# Changing a minibinder against a C-GCAxxG-C-C family protein

The target is a C-GCAxxG-C-C family protein.

Target sequence: MDNISKAVELFERRFVCSQAVLAAFAEQFGITEKQALQIGACFGGGMSKGEVCGACTGALMVLGLKYGQFDENDIDSRTRGHEIAVLFLEEFKKRKGSYICRDLLGCDLGNEEGKKFARANGLFGKICPNMVRAAAEIVSEILENDD

Starting minibinder: QEISKLSAPELVKKAREFMKKKKYGPLVVVLETIQERLKKGEDSKELKEAKEEVKRFMRKNKGGYFFKEFLEQ

Structure prediction before any mutation:
Amino acid sequence: MDNISKAVELFERRFVCSQAVLAAFAEQFGITEKQALQIGACFGGGMSKGEVCGACTGALMVLGLKYGQFDENDIDSRTRGHEIAVLFLEEFKKRKGSYICRDLLGCDLGNEEGKKFARANGLFGKICPNMVRAAAEIVSEILENDD
Amino acid sequence: QEISKLSAPELVKKAREFMKKKKYGPLVVVLETIQERLKKGEDSKELKEAKEEVKRFMRKNKGGYFFKEFLEQ
Repeated sequence: MDNISKAVELFERRFVCSQAVLAAFAEQFGITEKQALQIGACFGGGMSKGEVCGACTGALMVLGLKYGQFDENDIDSRTRGHEIAVLFLEEFKKRKGSYICRDLLGCDLGNEEGKKFARANGLFGKICPNMVRAAAEIVSEILENDD
Repeated sequence: QEISKLSAPELVKKAREFMKKKKYGPLVVVLETIQERLKKGEDSKELKEAKEEVKRFMRKNKGGYFFKEFLEQ
């Protein structure tokens, strides 16, 4: 199963978007699926505030595993990490119109009225798989170009 | 408020509110609701007209374009 299909499957198994995207790519970067699911757990619903889409935060965590600075003296990797994050977010915005959860859903998960509206109308099931797929596709493209 | 339970006039009113506010997620739900009712045989001119109005709005607006896979039912 490719990483894109795995991300969508994990989301359909009721994990949040950020868990799904991070865990779908995690093992090739030396973290377990369980660790990836736990790390990604708090980024759903736009960090519970309708902010950055969980599919995007999950993708950024994947890209951090590949490109993120881990050596305090490696300024080039800091710059590259910033550039890769901007590249991802601009491409996601180009494909989906925004990387902000409340824009993508059309309601604000940062309040109870928005949460109730999203649940009552099945917005997570109708909208978010498309976001998860797009995020995983862009990550795969970025990783593929590096090879 | 659950969109799938709105009356036909209420559904049309909500569709227009969501188009004005550019709330594309809820518009997908409206469109699916309308399509399902028409498929089940509800003979409503206002629903047929609203369906085409919503589809046209989503195709013409950049934010709506990104949900176009939901327009092909």

All structures and binding effects described here are predicted by computation, and none has been measured.

## Trial 1: E32F/E69Q

E32F/E69Q ranks worse than the starting design. Binder E32, in helix 2, forms a salt bridge with target K126, while E69, in helix 4, hydrogen-bonds to target N130. Phenylalanine cannot keep that salt bridge, though glutamine could still hydrogen-bond. The variant has no reliable pose, and either change could be responsible.

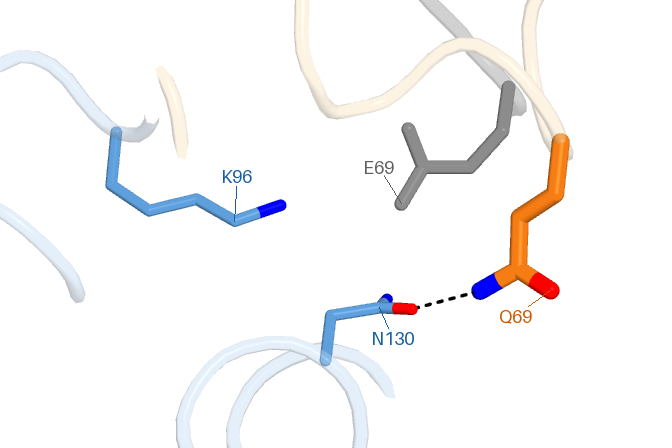
E69Q beside target K96 and N130, with the old side chain gray, the new one orange and target residues blue. In every panel, a dashed line is a polar contact in that particular model; a bond that most other predictions lack is treated as absent in the text.

## Trial 2: G25W/V29S

Predicted binding is weaker with G25W/V29S. Both positions lie in binder helix 2, where G25 grazes target L104, L105, L123 and I127, and V29 rests against target N121 and K126. Tryptophan may be too bulky for the glycine's place, and serine offers less nonpolar surface than valine. No dependable pose emerges to test either idea.

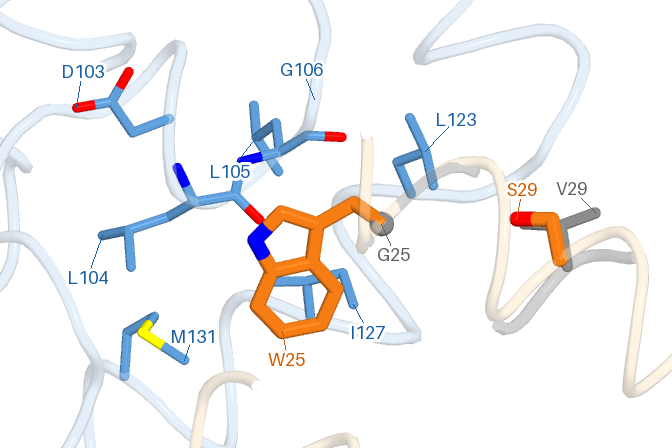
G25W/V29S laid onto the earlier pose, with target D103 to G106, L123, I127 and M131.

## Trial 3: P26A

P26A scores below the starting design. The binder's proline, early in helix 2, sits against target G106 and F117. Alanine gives up the ring and frees a backbone NH, but this variant cannot be placed on the target with confidence, so contacts do not explain the drop.

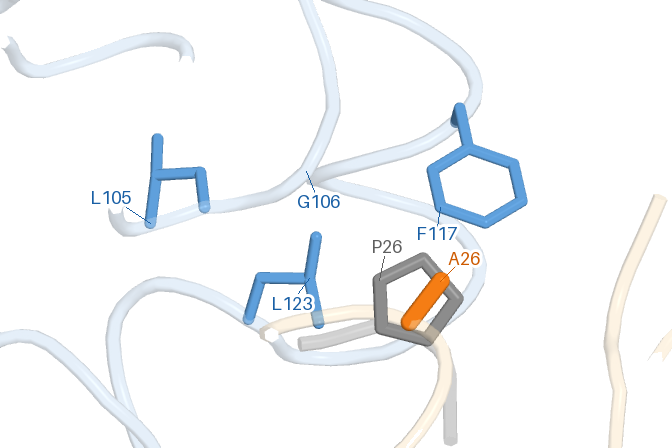
P26A with target L105, G106, F117 and L123.

## Trial 4: G25I/E32P

With G25I/E32P, predicted affinity is lower and the pose is uncertain. Isoleucine adds a branched side chain where binder G25 already skims the target's leucines. Proline removes the charge that pairs with target K126 and may distort helix 2. Either could account for the result.

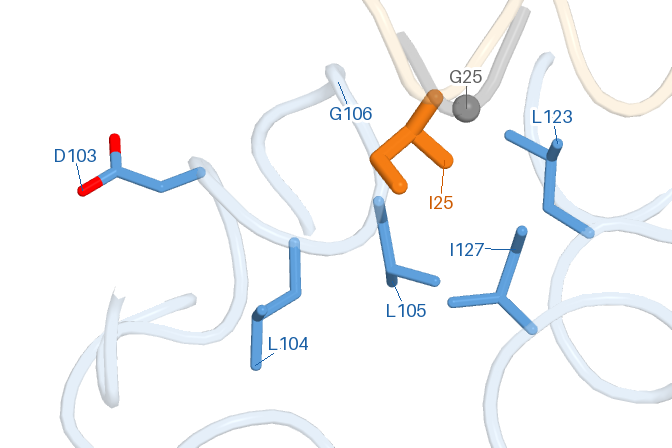
G25I laid onto the earlier pose, with target D103 to G106, L123 and I127.

## Trial 5: E2F/K23N

E2F/K23N ranks worse. These binder loop residues each lean on a small target residue, E2 on A120 and K23 on G106. Phenylalanine swaps an acid for an aromatic ring, and asparagine shortens the lysine's reach. Without a trustworthy pose, their effects remain unclear.

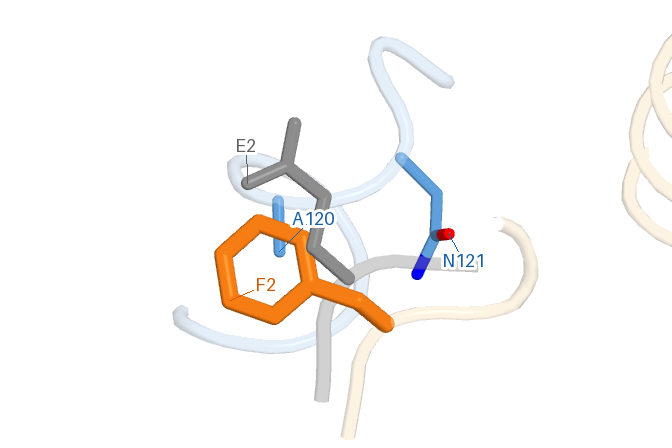
E2F with target A120 and N121.

## Trial 6: E2Q/G25Q

The pair E2Q/G25Q scores below the starting design, and its placement is unreliable. Glutamine keeps the shape of binder E2 beside target A120 but drops its charge. At position 25, it brings a long polar side chain to a mostly hydrophobic patch. Crowding there is plausible, though every bulky replacement so far has come with a second change.

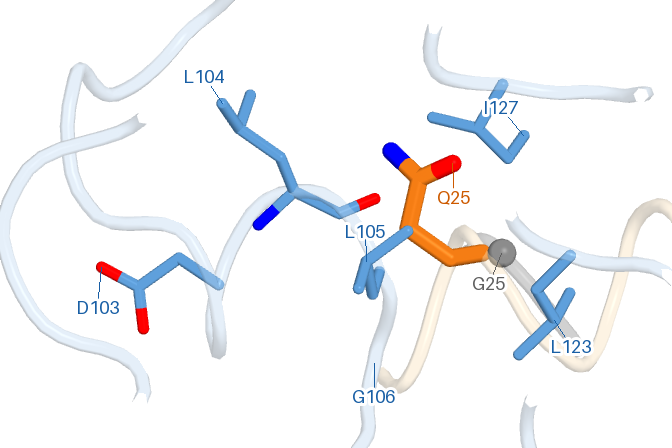
G25Q laid onto the earlier pose, with target D103 to G106, L123 and I127.

## Trial 7: I3T

I3T gives weaker predicted binding. Binder I3, in the N-terminal loop, nestles against target F117 and N121 and makes a backbone hydrogen bond to N121. Threonine is also branched, but smaller and more polar, so it probably covers the aromatic ring less well. That remains an inference, since no convincing pose is found.

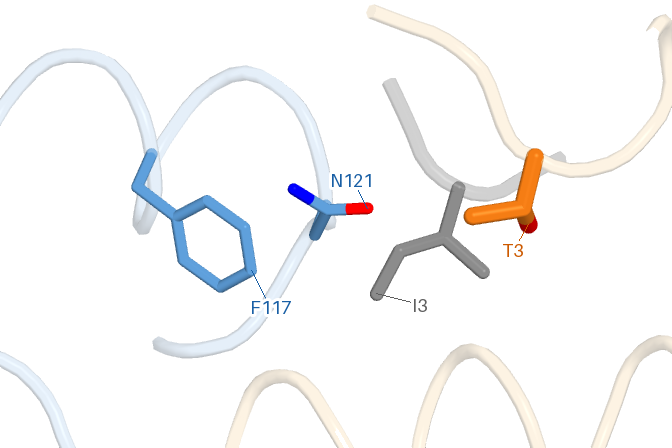
I3T with target F117 and N121.

## Trial 8: E2D/K23R

Predicted affinity is lower for E2D/K23R. Both binder changes preserve charge, shortening the acid beside target A120 and enlarging the basic group beside target G106. Charge alone therefore seems insufficient at one or both positions, but the pose is too uncertain to say more.

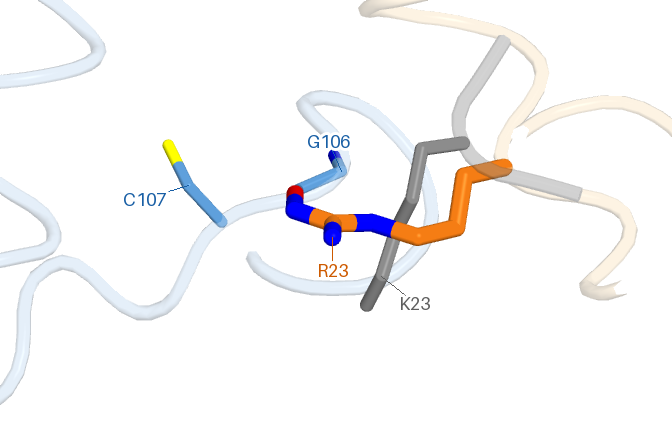
K23R with target G106 and C107.

## Trial 9: F70Y

F70Y ranks about level with the starting design. Binder F70, in helix 4, lies against target K126. Tyrosine keeps that contact and adds hydrogen bonds to the K126 backbone and to target N130. Meanwhile binder V29 loses its contact with K126, which may offset the gain. The change is not carried forward.

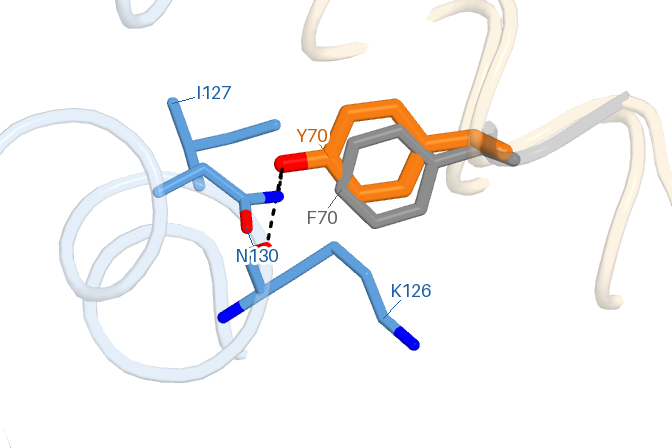
F70Y with target K126, I127 and N130.

## Trial 10: E2L

E2L scores below the starting design. It replaces the binder's glutamate beside target A120 with a hydrophobic side chain, and leaves the complex without a credible pose. Being a single change, it shows that position 2 matters here, although the modest contact with A120 does not reveal why.

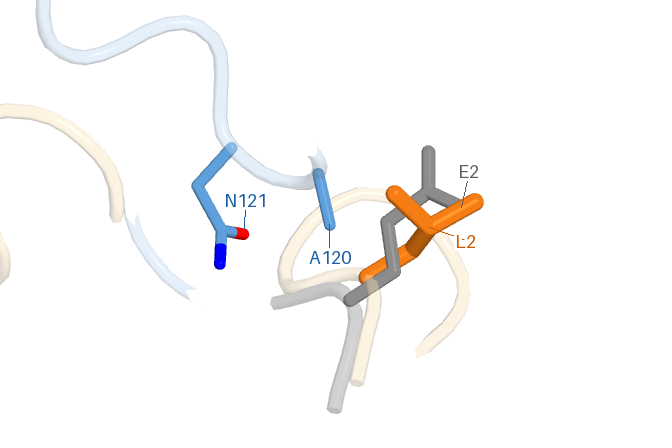
E2L with target A120 and N121.

## Trial 11: Y65D

Predicted affinity is higher with Y65D, which becomes the running best. Binder Y65, in helix 4, has no consistent target contact, whereas D65 makes a backbone hydrogen bond with target K96. A small acid plausibly suits this helical stretch of the target, which carries K94, R95 and K96.

Other contacts shift too. Binder V28 now meets target I127, and binder F66 reaches M131 while leaving G97. Binder F18 and V29 part from target F117 and K126, respectively.

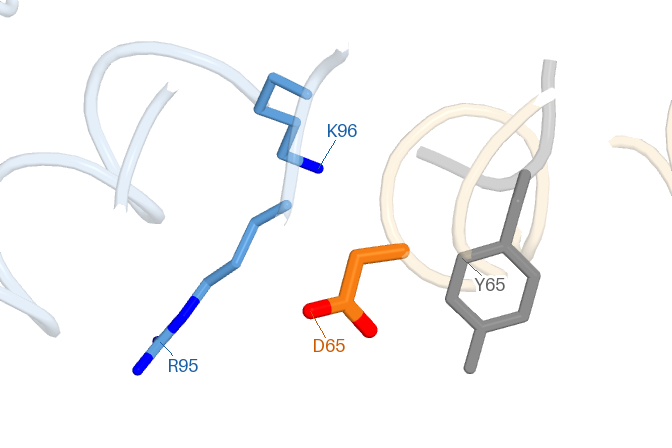
Y65D with target R95 and K96, the old binder laid onto the new pose.

## Trial 12: G25S/E69D

G25S/E69D leaves predicted binding essentially unchanged. Where binder G25 made only light contact, serine hydrogen-bonds to the backbone of target L104 and fits against L105 and I127. Binder E69 only brushes target N130 in the running best, while aspartate presses against it and forms a salt bridge with target K96.

Binder E2 and V29 regain contact with target A120 and K126, but V28 loses I127. A small side chain can apparently fit at position 25, yet the new contacts bring no net benefit, and neither change is kept.

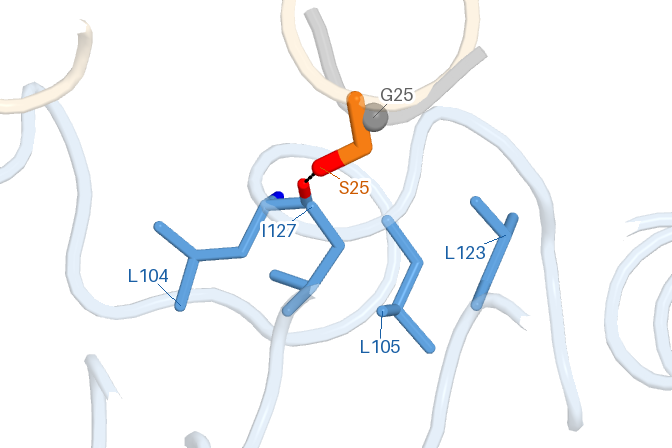
G25S with target L104, L105, L123 and I127.

## Trial 13: V29Q/E69Q

V29Q/E69Q ranks far worse than the running best, with no well-defined pose. Binder V29 sits against target N121, and E69 lies at the fringe of target N130. Both polar replacements for V29 have now fared poorly, suggesting a preference for compact nonpolar side chains. Neither was tested alone, however, and E69Q also appeared in a lower-ranked pair in trial 1.

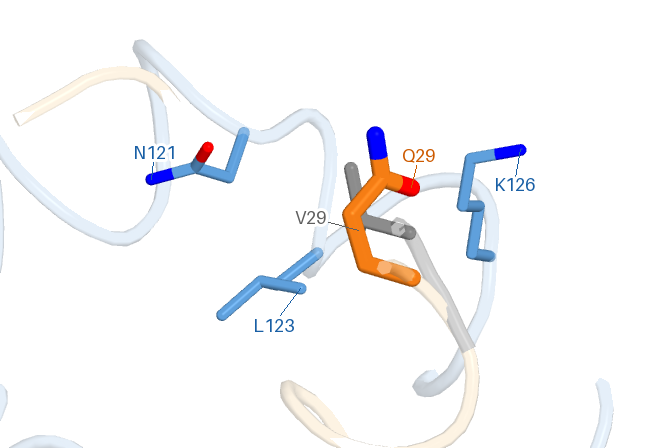
V29Q with target N121, L123 and K126.

## Trial 14: K22N/P26A

Predicted binding is far stronger with K22N/P26A, the new running best. Binder K22, in a loop, has no lasting target contact, and asparagine there only grazes target D103. A26 keeps the proline's contacts with target G106 and F117 and adds a backbone-to-backbone hydrogen bond with L105, plausibly through the NH that proline lacks.

Its neighbours join in: binder Y24 pairs its backbone with that of target D103, and G25 with those of L104 and L105, although V28 loses target I127. The start of helix 2 now appears anchored to the target's main chain. P26A alone ranked worse in trial 3, so its value seems to depend on N22, D65 or both.

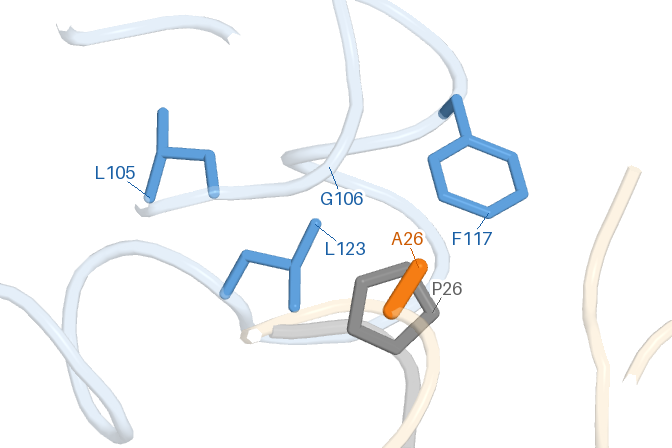
P26A with target L105, G106, F117 and L123.

## Trial 15: D65Y

The reversion D65Y scores far below the running best. By now, binder D65 forms a salt bridge with target K96 and a backbone-to-backbone hydrogen bond with R95. Tyrosine removes the charge, and the pose becomes uncertain. Together with trial 11, this isolates a preference for aspartate over tyrosine, probably reflecting the target's positive charge here.

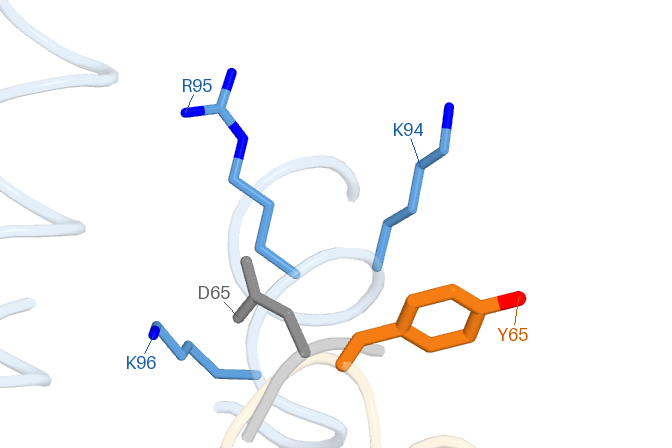
D65Y with target K94, R95 and K96.

## Trial 16: E2L/A26N

Predicted affinity is far lower with E2L/A26N, and no reliable pose remains. Binder E2 only skims target A120 and N121, while A26 bonds to the target's L105 backbone and tucks against G106 and F117. Asparagine may be too large or polar for that spot, but E2L already ranked worse alone and could contribute.

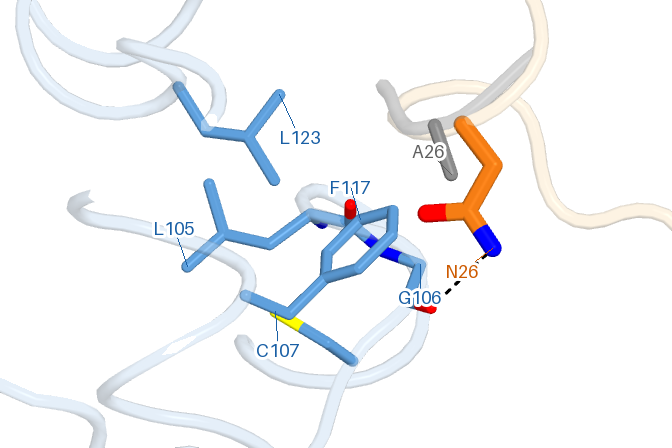
A26N with target L105, G106, C107, F117 and L123.

## Trial 17: E69P/F70Y

E69P/F70Y ranks better and becomes the running best. In binder helix 4, E69 is again hydrogen-bonded to target N130 before the change, and proline leaves only a light touch. Tyrosine preserves F70's contacts with target K126 and I127 while hydrogen-bonding to N130 and the K126 backbone.

In effect, Y70 takes over as the partner of N130. F70Y alone made little difference in trial 9, so the gain may need the proline or the changes adopted since.

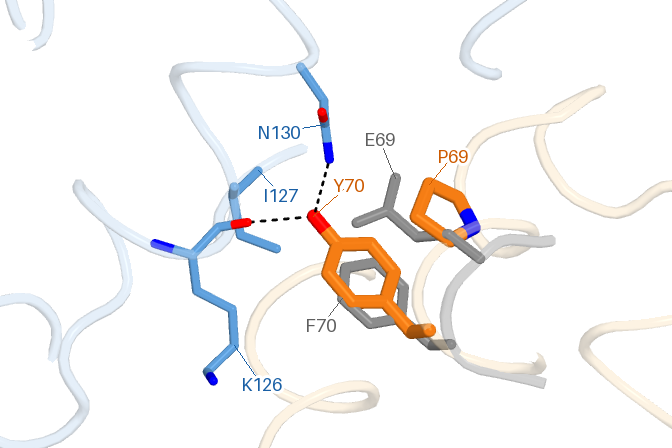
E69P/F70Y with target K126, I127 and N130.

## Trial 18: F66T

F66T makes predicted binding far weaker. Binder F66, in helix 4, lies against target K96, L104, I127 and M131. Threonine gains a hydrogen bond to the K96 backbone but gives up that broad packing. Binder Y70 also loses its hydrogen bonds and its contact with target I127, suggesting that the F66 ring both fills a hydrophobic patch and holds the helix in position.

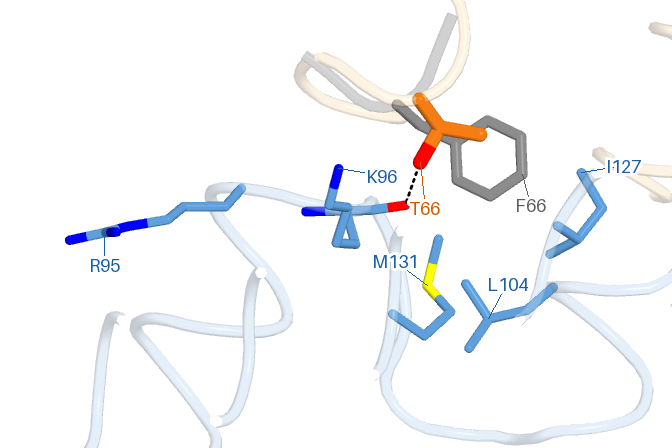
F66T with target R95, K96, L104, I127 and M131.

## The final design and what this target wants

The best design overall comes from trial 17 and carries K22N/P26A/Y65D/E69P/F70Y. It ranks far better than the start and has a confidently predicted interface.

Final sequence: QEISKLSAPELVKKAREFMKKNKYGALVVVLETIQERLKKGEDSKELKEAKEEVKRFMRKNKGGDFFKPYLEQ

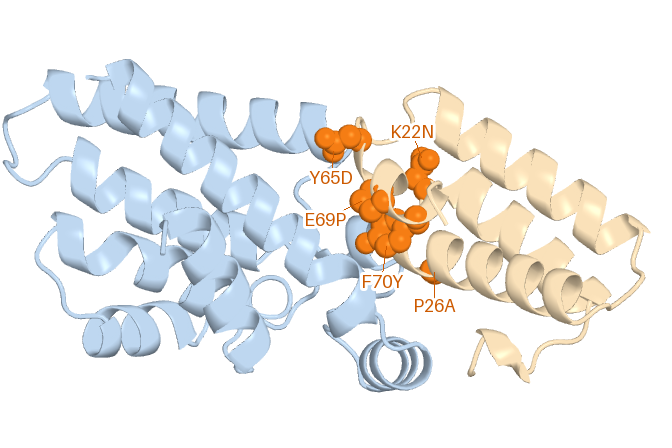
The final complex, with the target pale blue, the binder pale orange and side chains that differ from the start as orange spheres.

The predictions favor backbone pairing between binder positions 24 to 26 and target D103 to L105. This goes with small residues: glycine at 25, where serine also fits, and alanine at 26 in the company of N22 and D65. Bulky residues at 25 and asparagine at 26 look best avoided, though they were tested only in pairs.

In binder helix 4, the clearest preferences are aspartate at 65, facing target R95 and K96, and phenylalanine at 66, covering target L104, I127 and M131. Tyrosine at 65 and threonine at 66 each carry a large predicted cost. Y70, adopted with P69, supplies a ring against target K126 and I127 and a hydroxyl for hydrogen bonding.

Elsewhere, the predictions favor hydrophobic I3 against target F117 and keeping E2 and K23. With less certainty, they support nonpolar V29 by target N121 and acidic E32 opposite K126. Extra hydrogen bonds do not guarantee a better rank, and trading hydrophobic packing for a small polar side chain is disfavored at both binder positions 3 and 66.